The target was the HTH-type transcriptional repressor NicR from Alphaproteobacteria.

Target sequence: MPYRARPVRIEHQDPVYVLEEQIGHLLRRAHQRATAVFQSTIGEDNLTPTQYAVLSKLYAHGELSQNHLGRLTAMDPATTMNLIRRLRARDLVATRRDPDDGRRVLLQLTDSGEDLFLRHYGNGFVVSERILEPLDAAEQATLLALLKKLI

Starting nanobody, numbered sequentially rather than by an antibody scheme: QVQLQESGGGLVAAGGSLRLSCAASGNFDISIWSGWYRQAPGKERELVASITLSGRTKYADSVKGRFTISRDNAKNTVYLAMASLKPEDTAVYYCAASFLFRDPRTGLYEYADKYWGQGTQVTVSS

This is the structural model for those sequences.
């Protein structure tokens, strides 16, 4: 395997696995922090981070097909469909058939969905500020750049 | 506190044009929604046009194609350009807006719904 990482050798026995030092665990802990920060900042009105992301994309683009929305928010088609169903049930998103392609469903914010997003517009930026707060400006820039390499 | 001040109303002949202005002053961080309402004698106040932070606009059916709402963010001013005016457009026109304020104690933006101006009279003579 040409890309296999070389294991660290410990003279007395096999390498010691320390969970707290593993990248997968650290990412899980960082994600838990990000979710907690979102809930304390925007969690009013029962919005999840993914629901907020969908509202933000529909606000920015006006109207999107379901498949395009899934790509913009990094969700598979089934996850996208289930999330859209829940947002429709709350009257935050409306659907219509694409007049140029009857198989395609177009999505847009309702007036209630736009109002909900706009009420939280400023606090979307506060979420990012709070997640990154333990880091200085240079560290924040570096972290974002490194994370973009991993996705 | 935010204050909204309308101007540009007056008397105009049918078929004429007017441009209403609404200047916002005071302490706010983000203007997220602005609108023009009108109220004719004996009628309820109705939304005529609105514009959101992104510039998306909406119009009452009765004014589509004749009225245009726009915003100048540098001047904190919202405009209603009214063309092809009809006697039924006669009303007091009110500006309304909603804002976000950042609370320095919490660091959160707080939503403040609808501040209102005092109104400006538009009269369209036949």
């Amino acid at each position: 395997m040409p890309y296999r990482a070389r294991p660290v050798r410990i003279e007395h026995q096999d390498p010691v696995y320390v969970l707290e030092e593993q990248i997968g665990h650290l990412l899980r802990r960082a994600h838990q922090r990000a979710t907690a920060v979102f809930q304390s900042t925007i969690g009013e009105d029962n919005l999840t981070p993914t629901q907020y992301a969908v509202l933000s994309k529909l606000y920015a683009h006006g109207e999107l097909s379901q498949n395009h929305l899934g790509r913009l928010t990094a969700m598979d088609p089934a996850t996208t469909m289930n999330l859209i169903r829940r947002l429709r049930a709350r009257d935050l998103v409306a659907t219509r058939r694409d007049p140029d392609d009857g198989r395609r469903v177009l999505l847009q914010l309702t007036d209630s969905g736009e109002d909900l997003f706009l009420r939280h517009y400023g606090n979307g930026f506060v979420v990012s500020e709070r997640i990154l707060e333990p880091l200085d400006a240079a560290e924040q820039a570096t972290l974002l750049a490194l994370l973009k390499k991993l996705i | 506190q935010v204050q909204l001040q309308e101007s540009g109303g007056g008397l105009v002949a049918a078929g004429g044009s007017l441009r209403l202005s609404c200047a916002a002053s005071g302490n706010f961080d983000i203007s997220i929604w602005s609108g023009w309402y009108r109220q004719a004698p004996g009628k309820e106040r109705e939304l005529v046009a609105s514009i959101t932070l992104s510039g998306r606009t909406k119009y009452a059916d009765s004014v589509k194609g004749r009225f245009t709402i726009s915003r100048d963010n540098a001047k904190n001013t919202v405009y209603l350009a009214m063309a092809s005016l009809k006697p039924e457009d006669t009303a007091v026109y009110y500006c309304a807006a909603s804002f976000l304020f950042r609370d320095p104690r919490t660091g959160l933006y707080e939503y403040a719904d609808k501040y209102w101006g005092q109104g400006t009279q538009v009269t369209v003579s036949s």

The structures and binding changes described here were predicted by a computational model, not observed in experiments.

## Step 1: R56G

Arg56, in the binder's CDR2 loop, formed a salt bridge with target Glu114 and a hydrogen bond to the backbone of target Tyr59. R56G removed its side chain. Judged against the parent sequence (the best design so far), the variant's predicted hold on the target was far looser. The model could not place it reliably, but losing the arginine's polar contacts was the likely cause.

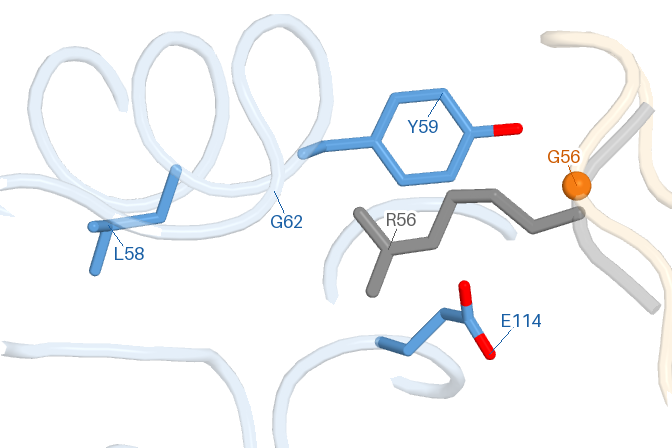
R56G, with the old side chain in gray, the new residue in orange, and target Leu58, Tyr59, Gly62 and Glu114 in blue. Each close-up shows one of several predicted models, with close polar atoms joined by dashes; the discussion ignores those that don't recur across predictions.

## Step 2: R56W

R56W put a large aromatic ring where the binder's arginine met target Tyr59 and Glu114. The prediction was that, with this substitution, the nanobody would bind much worse. No dependable bound structure emerged. Bulk apparently could not stand in for a positive charge beside the glutamate.

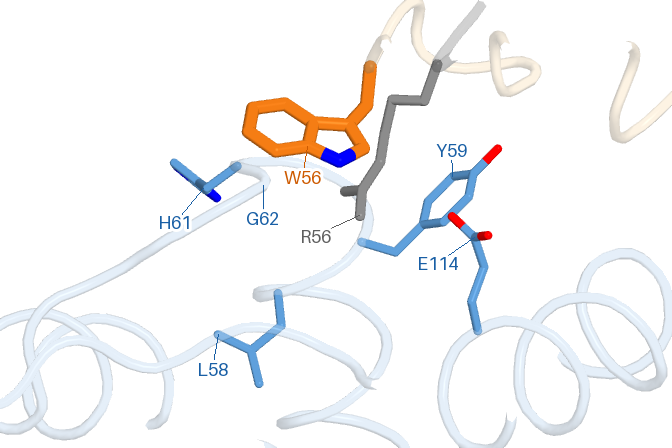
R56W beside target Leu58, Tyr59, His61, Gly62 and Glu114.

## Step 3: R56L

R56L replaced the same arginine, the partner of target Tyr59 and Glu114, with a medium-sized hydrophobic residue. Once it was introduced, the nanobody became a weaker binder in the model. Its placement was again uncertain. Leucine cost less than glycine or tryptophan, but all lacked the charge, which probably explained why Arg56 stayed ahead.

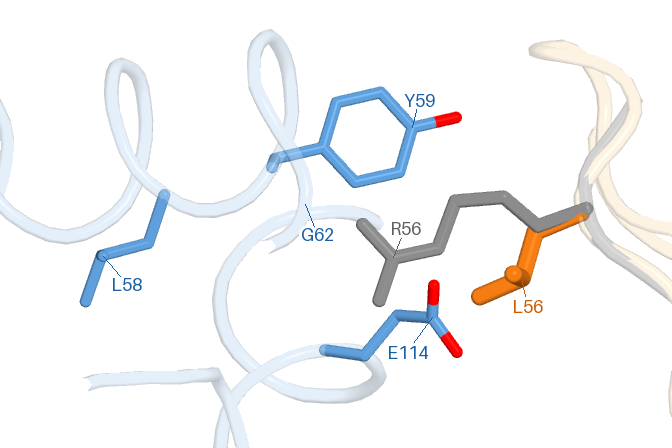
R56L laid onto the parent's pose, with target Leu58, Tyr59, Gly62 and Glu114.

## Step 4: K58R

Lys58 in CDR2 formed salt bridges with target Asp111 and Glu114. K58R kept the charge but spread it over a larger, flat group. Compared with the parent sequence, the variant had a looser predicted hold.

Arg58 retained the salt bridges, but binder Thr52 shifted from target Leu118 to Tyr59, and binder Ser54 lost a hydrogen bond to that tyrosine. Accommodating arginine may have disturbed the rest of the loop, and Lys58 stayed.

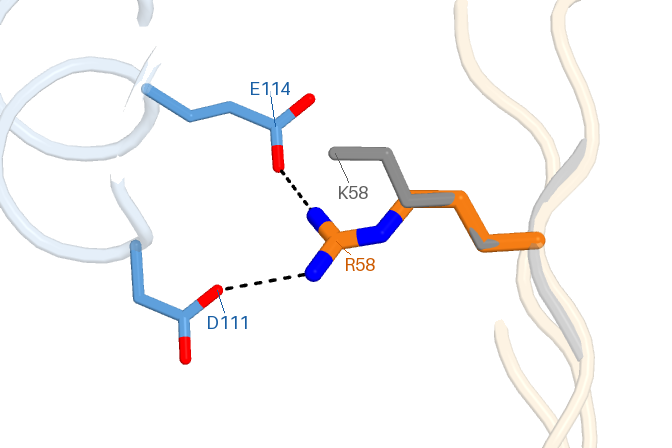
K58R with target Asp111 and Glu114, the parent binder laid onto the new pose.

## Step 5: L108Y

Leu108 in CDR3 rested against target Arg130, and L108Y exchanged it for a larger ring bearing a hydroxyl. With this substitution, the nanobody was expected to bind worse.

Tyr108 touched target Thr41, Val126 and Arg130 and hydrogen-bonded to the arginine, while binder Thr52 gained contact with target Glu114. These added contacts did not explain the decline, and the substitution was dropped.

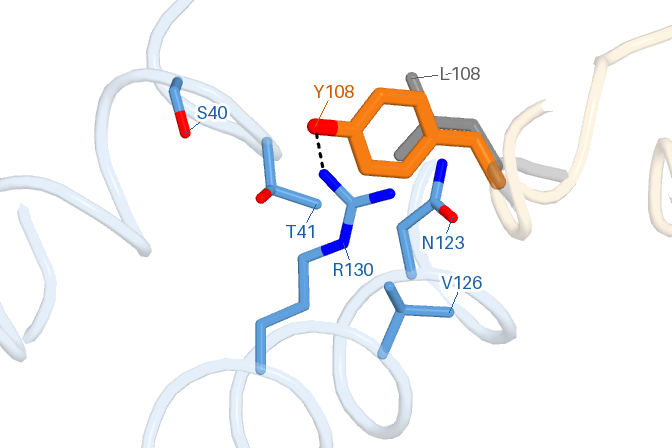
L108Y among target Ser40, Thr41, Asn123, Val126 and Arg130.

## Step 6: Y109N

Tyr109 in CDR3 lay across target Gly122, Asn123 and Val126, with a backbone hydrogen bond to Asn123. Once Y109N put a small amide there, the nanobody became a far weaker predicted binder.

The model found no trustworthy arrangement for the complex. A glycine leaves room on a helix surface for a ring to lie close, so the loss of that fit probably mattered. The starting design remained the parent sequence.

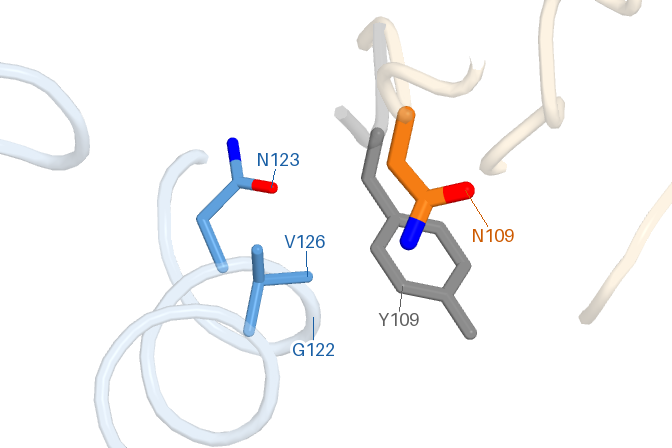
Y109N laid onto the parent's pose, with target Gly122, Asn123 and Val126.

## Step 7: L53N

Leu53 in CDR2 leaned on target Tyr121. L53N introduced a polar side chain of similar size. Judged against the parent sequence, the variant's computed hold was firmer, and L53N was carried forward.

Asn53 still touched target Tyr121 and now hydrogen-bonded to it and to Tyr59, suggesting that an amide suited these partly polar tyrosines. Binder Ile32 gained contact with target Tyr121, and binder Trp33 with target Leu118. Binder Thr52 moved from Leu118 to Tyr59, to which binder Ser54 lost a hydrogen bond. The gain may have reflected this wider resettling too.

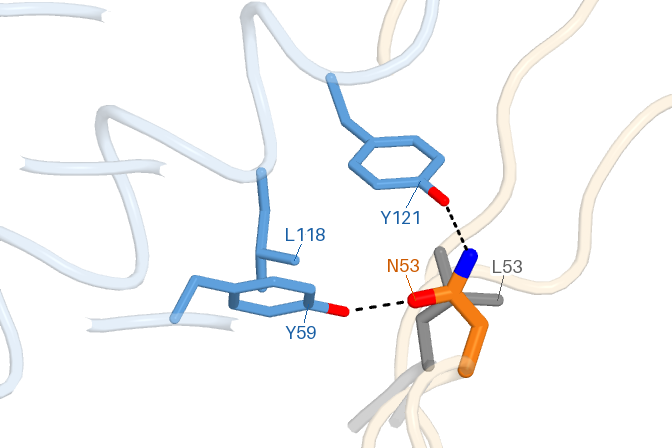
L53N with target Tyr59, Leu118 and Tyr121.

## Step 8: Y111F

Tyr111 in CDR3 now sat against target Leu118 and Arg119. Y111F removed only its hydroxyl. The model indicated that, with this change, the nanobody would bind about equally well. Phe111 kept the same contacts, so the hydroxyl seemed to contribute little. The parent sequence retained tyrosine.

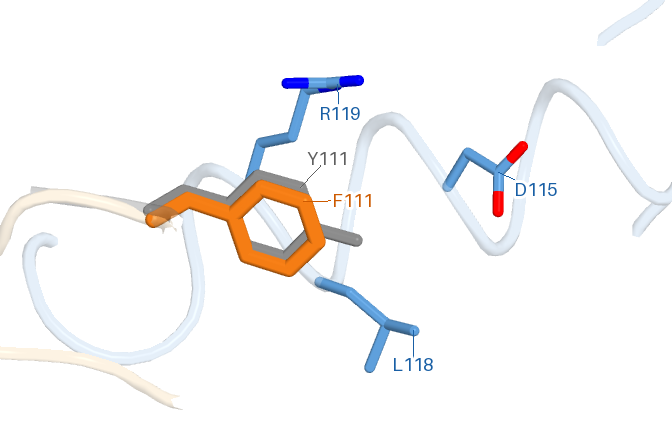
Y111F near target Asp115, Leu118 and Arg119.

## Step 9: W33K

Trp33 in CDR1 touched target Leu118, and W33K traded its ring for a flexible, positively charged chain. Once this was introduced, the nanobody became a tighter binder in the model, and W33K joined L53N in the parent sequence.

Lys33 maintained the Leu118 contact and added a salt bridge to target Glu114, although binder Asn53 lost its hydrogen bond to target Tyr121. Lysine plausibly suited this mixed surface, offering a hydrocarbon stem to the leucine and a charged tip to the glutamate.

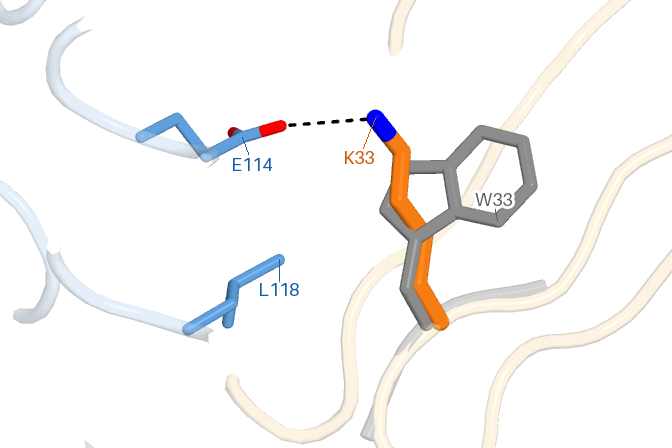
W33K with target Glu114 and Leu118.

## Step 10: D103N

Asp103 in CDR3 had no consistent contact with the target. D103N removed its charge while nearly preserving its shape. Relative to the parent sequence, the predicted hold was looser, so Asp103 stayed. Asn103 made no lasting contact either, leaving the result unexplained by the interface. An effect on the loop's own shape was one possibility.

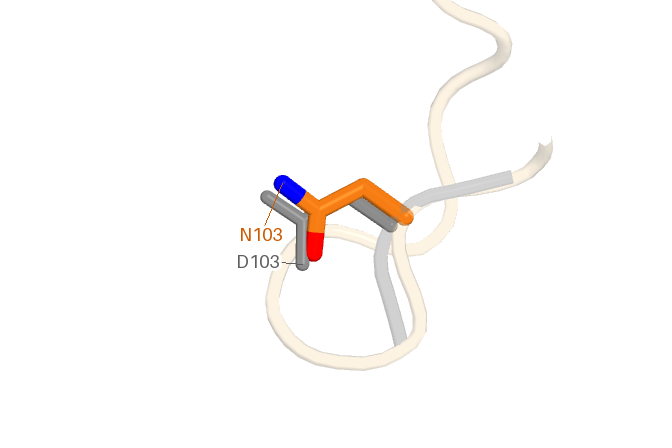
D103N, with no target residue close enough to be drawn.

## Step 11: Y109N

Y109N was tried again, now alongside L53N/W33K. Binder Tyr109 still covered target Gly122, Asn123 and Val126 and made its backbone hydrogen bond to Asn123. With the substitution, the nanobody was predicted to bind far worse, and Tyr109 was kept.

Asn109 preserved that bond and added another to the backbone of target Tyr121, but the ring's packing was gone. Binder Leu108 picked up contact with target Val126, while binder Arg102 lost its salt bridge to target Glu129. Hydrogen bonding apparently could not replace a broad ring against this helix.

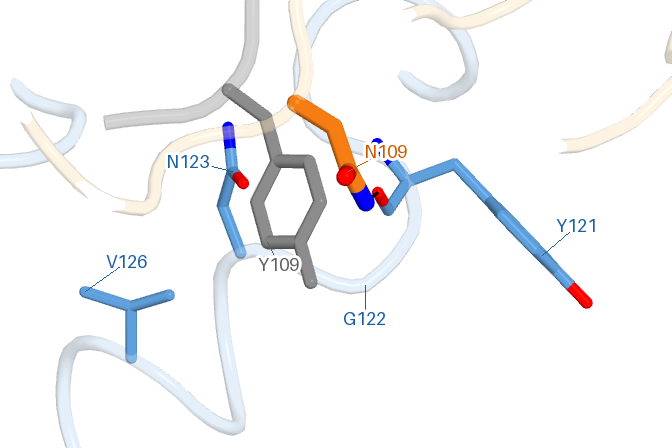
Y109N with target Tyr121, Gly122, Asn123 and Val126.

## Step 12: L108P

In this parent sequence, binder Leu108 lay against target Asn123. Once L108P put a rigid proline into CDR3, the nanobody became a weaker predicted binder.

Pro108 only grazed target Thr41, Asn123 and Arg130, though binder Arg102 gained contact with target Val126. Since tyrosine had also fared worse, the retained leucine may have offered a better balance of reach and flexibility than either.

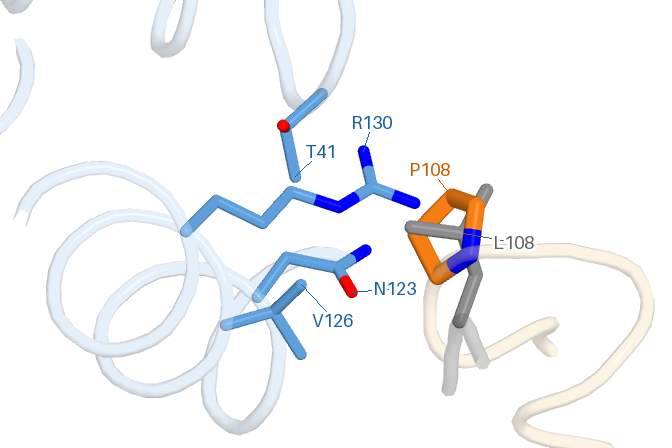
L108P with target Thr41, Asn123, Val126 and Arg130.

## Step 13: Y111K

Binder Tyr111 rested on target Arg119, and Y111K swapped the ring for a positive charge. Set against the parent sequence, the variant's modelled hold was looser, so Tyr111 remained.

Lys111 found no stable partner, even with target Asp115 nearby. Together with the tolerance for phenylalanine, this suggested that the ring was what mattered. Repulsion from Arg119 may have added to the cost.

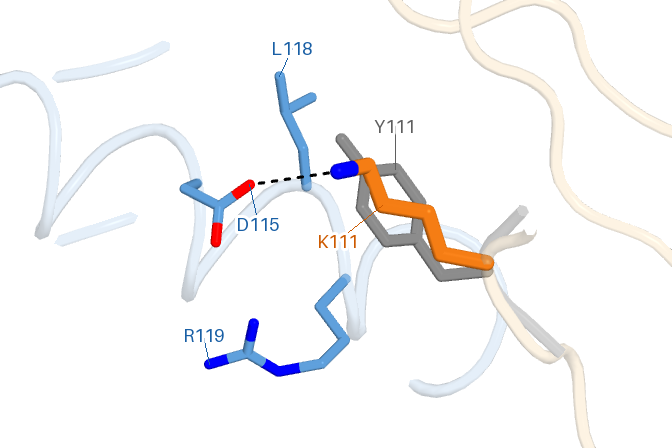
Y111K near target Asp115, Leu118 and Arg119.

## Step 14: N53R

Binder Asn53 hydrogen-bonded to target Tyr59. N53R made this side chain long and charged. With that change, the nanobody was expected to bind much worse, and Asn53 stayed.

Arg53 lay against target Tyr121 without the Tyr59 bond, and binder Lys33 lost contact with target Leu118. Leucine had lacked that bond too, so the position appeared to favor a compact polar group.

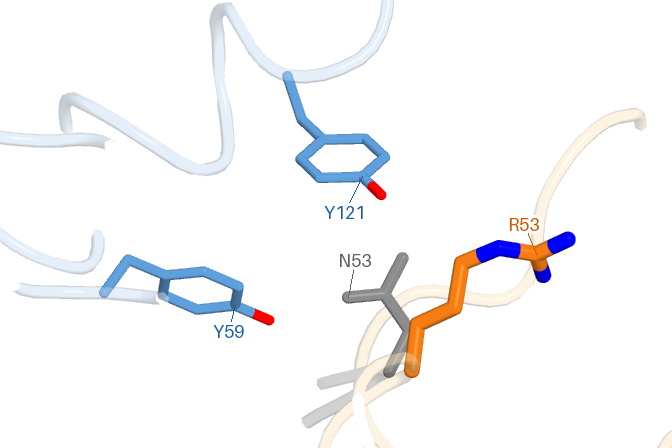
N53R with target Tyr59 and Tyr121.

## Step 15: S54G

Ser54 in CDR2 sat against target Tyr59. Once S54G removed its side chain, the nanobody became a tighter binder by prediction, and the substitution was kept.

Gly54 made a backbone hydrogen bond to Tyr59, as serine had in the starting design. Glycine's small size and conformational freedom may have helped the altered loop recover that interaction.

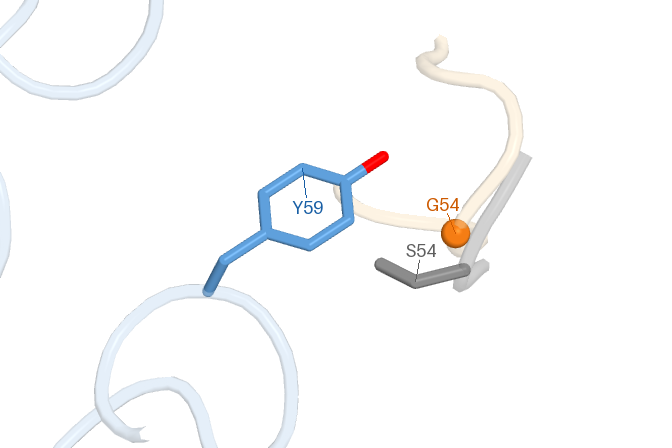
S54G beside target Tyr59.

## The resulting design

The best design overall carried W33K/L53N/S54G. It was predicted to bind far better than the starting nanobody, and its interface was modelled with confidence.

Final sequence: QVQLQESGGGLVAAGGSLRLSCAASGNFDISIKSGWYRQAPGKERELVASITNGGRTKYADSVKGRFTISRDNAKNTVYLAMASLKPEDTAVYYCAASFLFRDPRTGLYEYADKYWGQGTQVTVSS

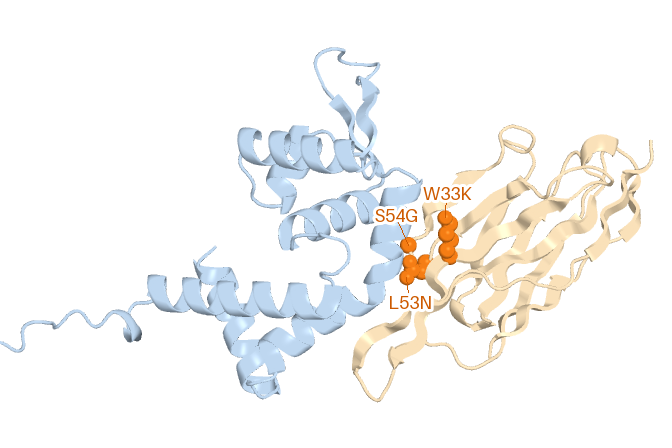
The whole final complex, with the target pale blue, the binder pale orange and the side chains that differ from the start as orange spheres.

## What NicR wanted from a binder

The predictions favored positive charges facing the target's acidic helix. In the final complex, binder Lys33 paired with target Glu114 and Asp115, binder Arg56 with Glu114, and binder Lys58 with Asp111. Around target Tyr59, they favored compact hydrogen-bonding partners: the binder's Asn53 and the backbone of Gly54, alongside the unchanged Thr52.

In CDR3, they favored Tyr109 across target Gly122, Asn123 and Val126, an aromatic ring at binder position 111 against target Arg119, and the binder's original Leu108 and Asp103. Binder Arg102 and Thr106 also engaged target Glu129 and Arg130, respectively, but were never varied.

The changes to avoid, by these predictions, were removing the charge at binder position 56 or 103, putting arginine at 53 or 58, placing tyrosine or proline at 108, and trading the rings at 109 and 111 for nonaromatic polar side chains.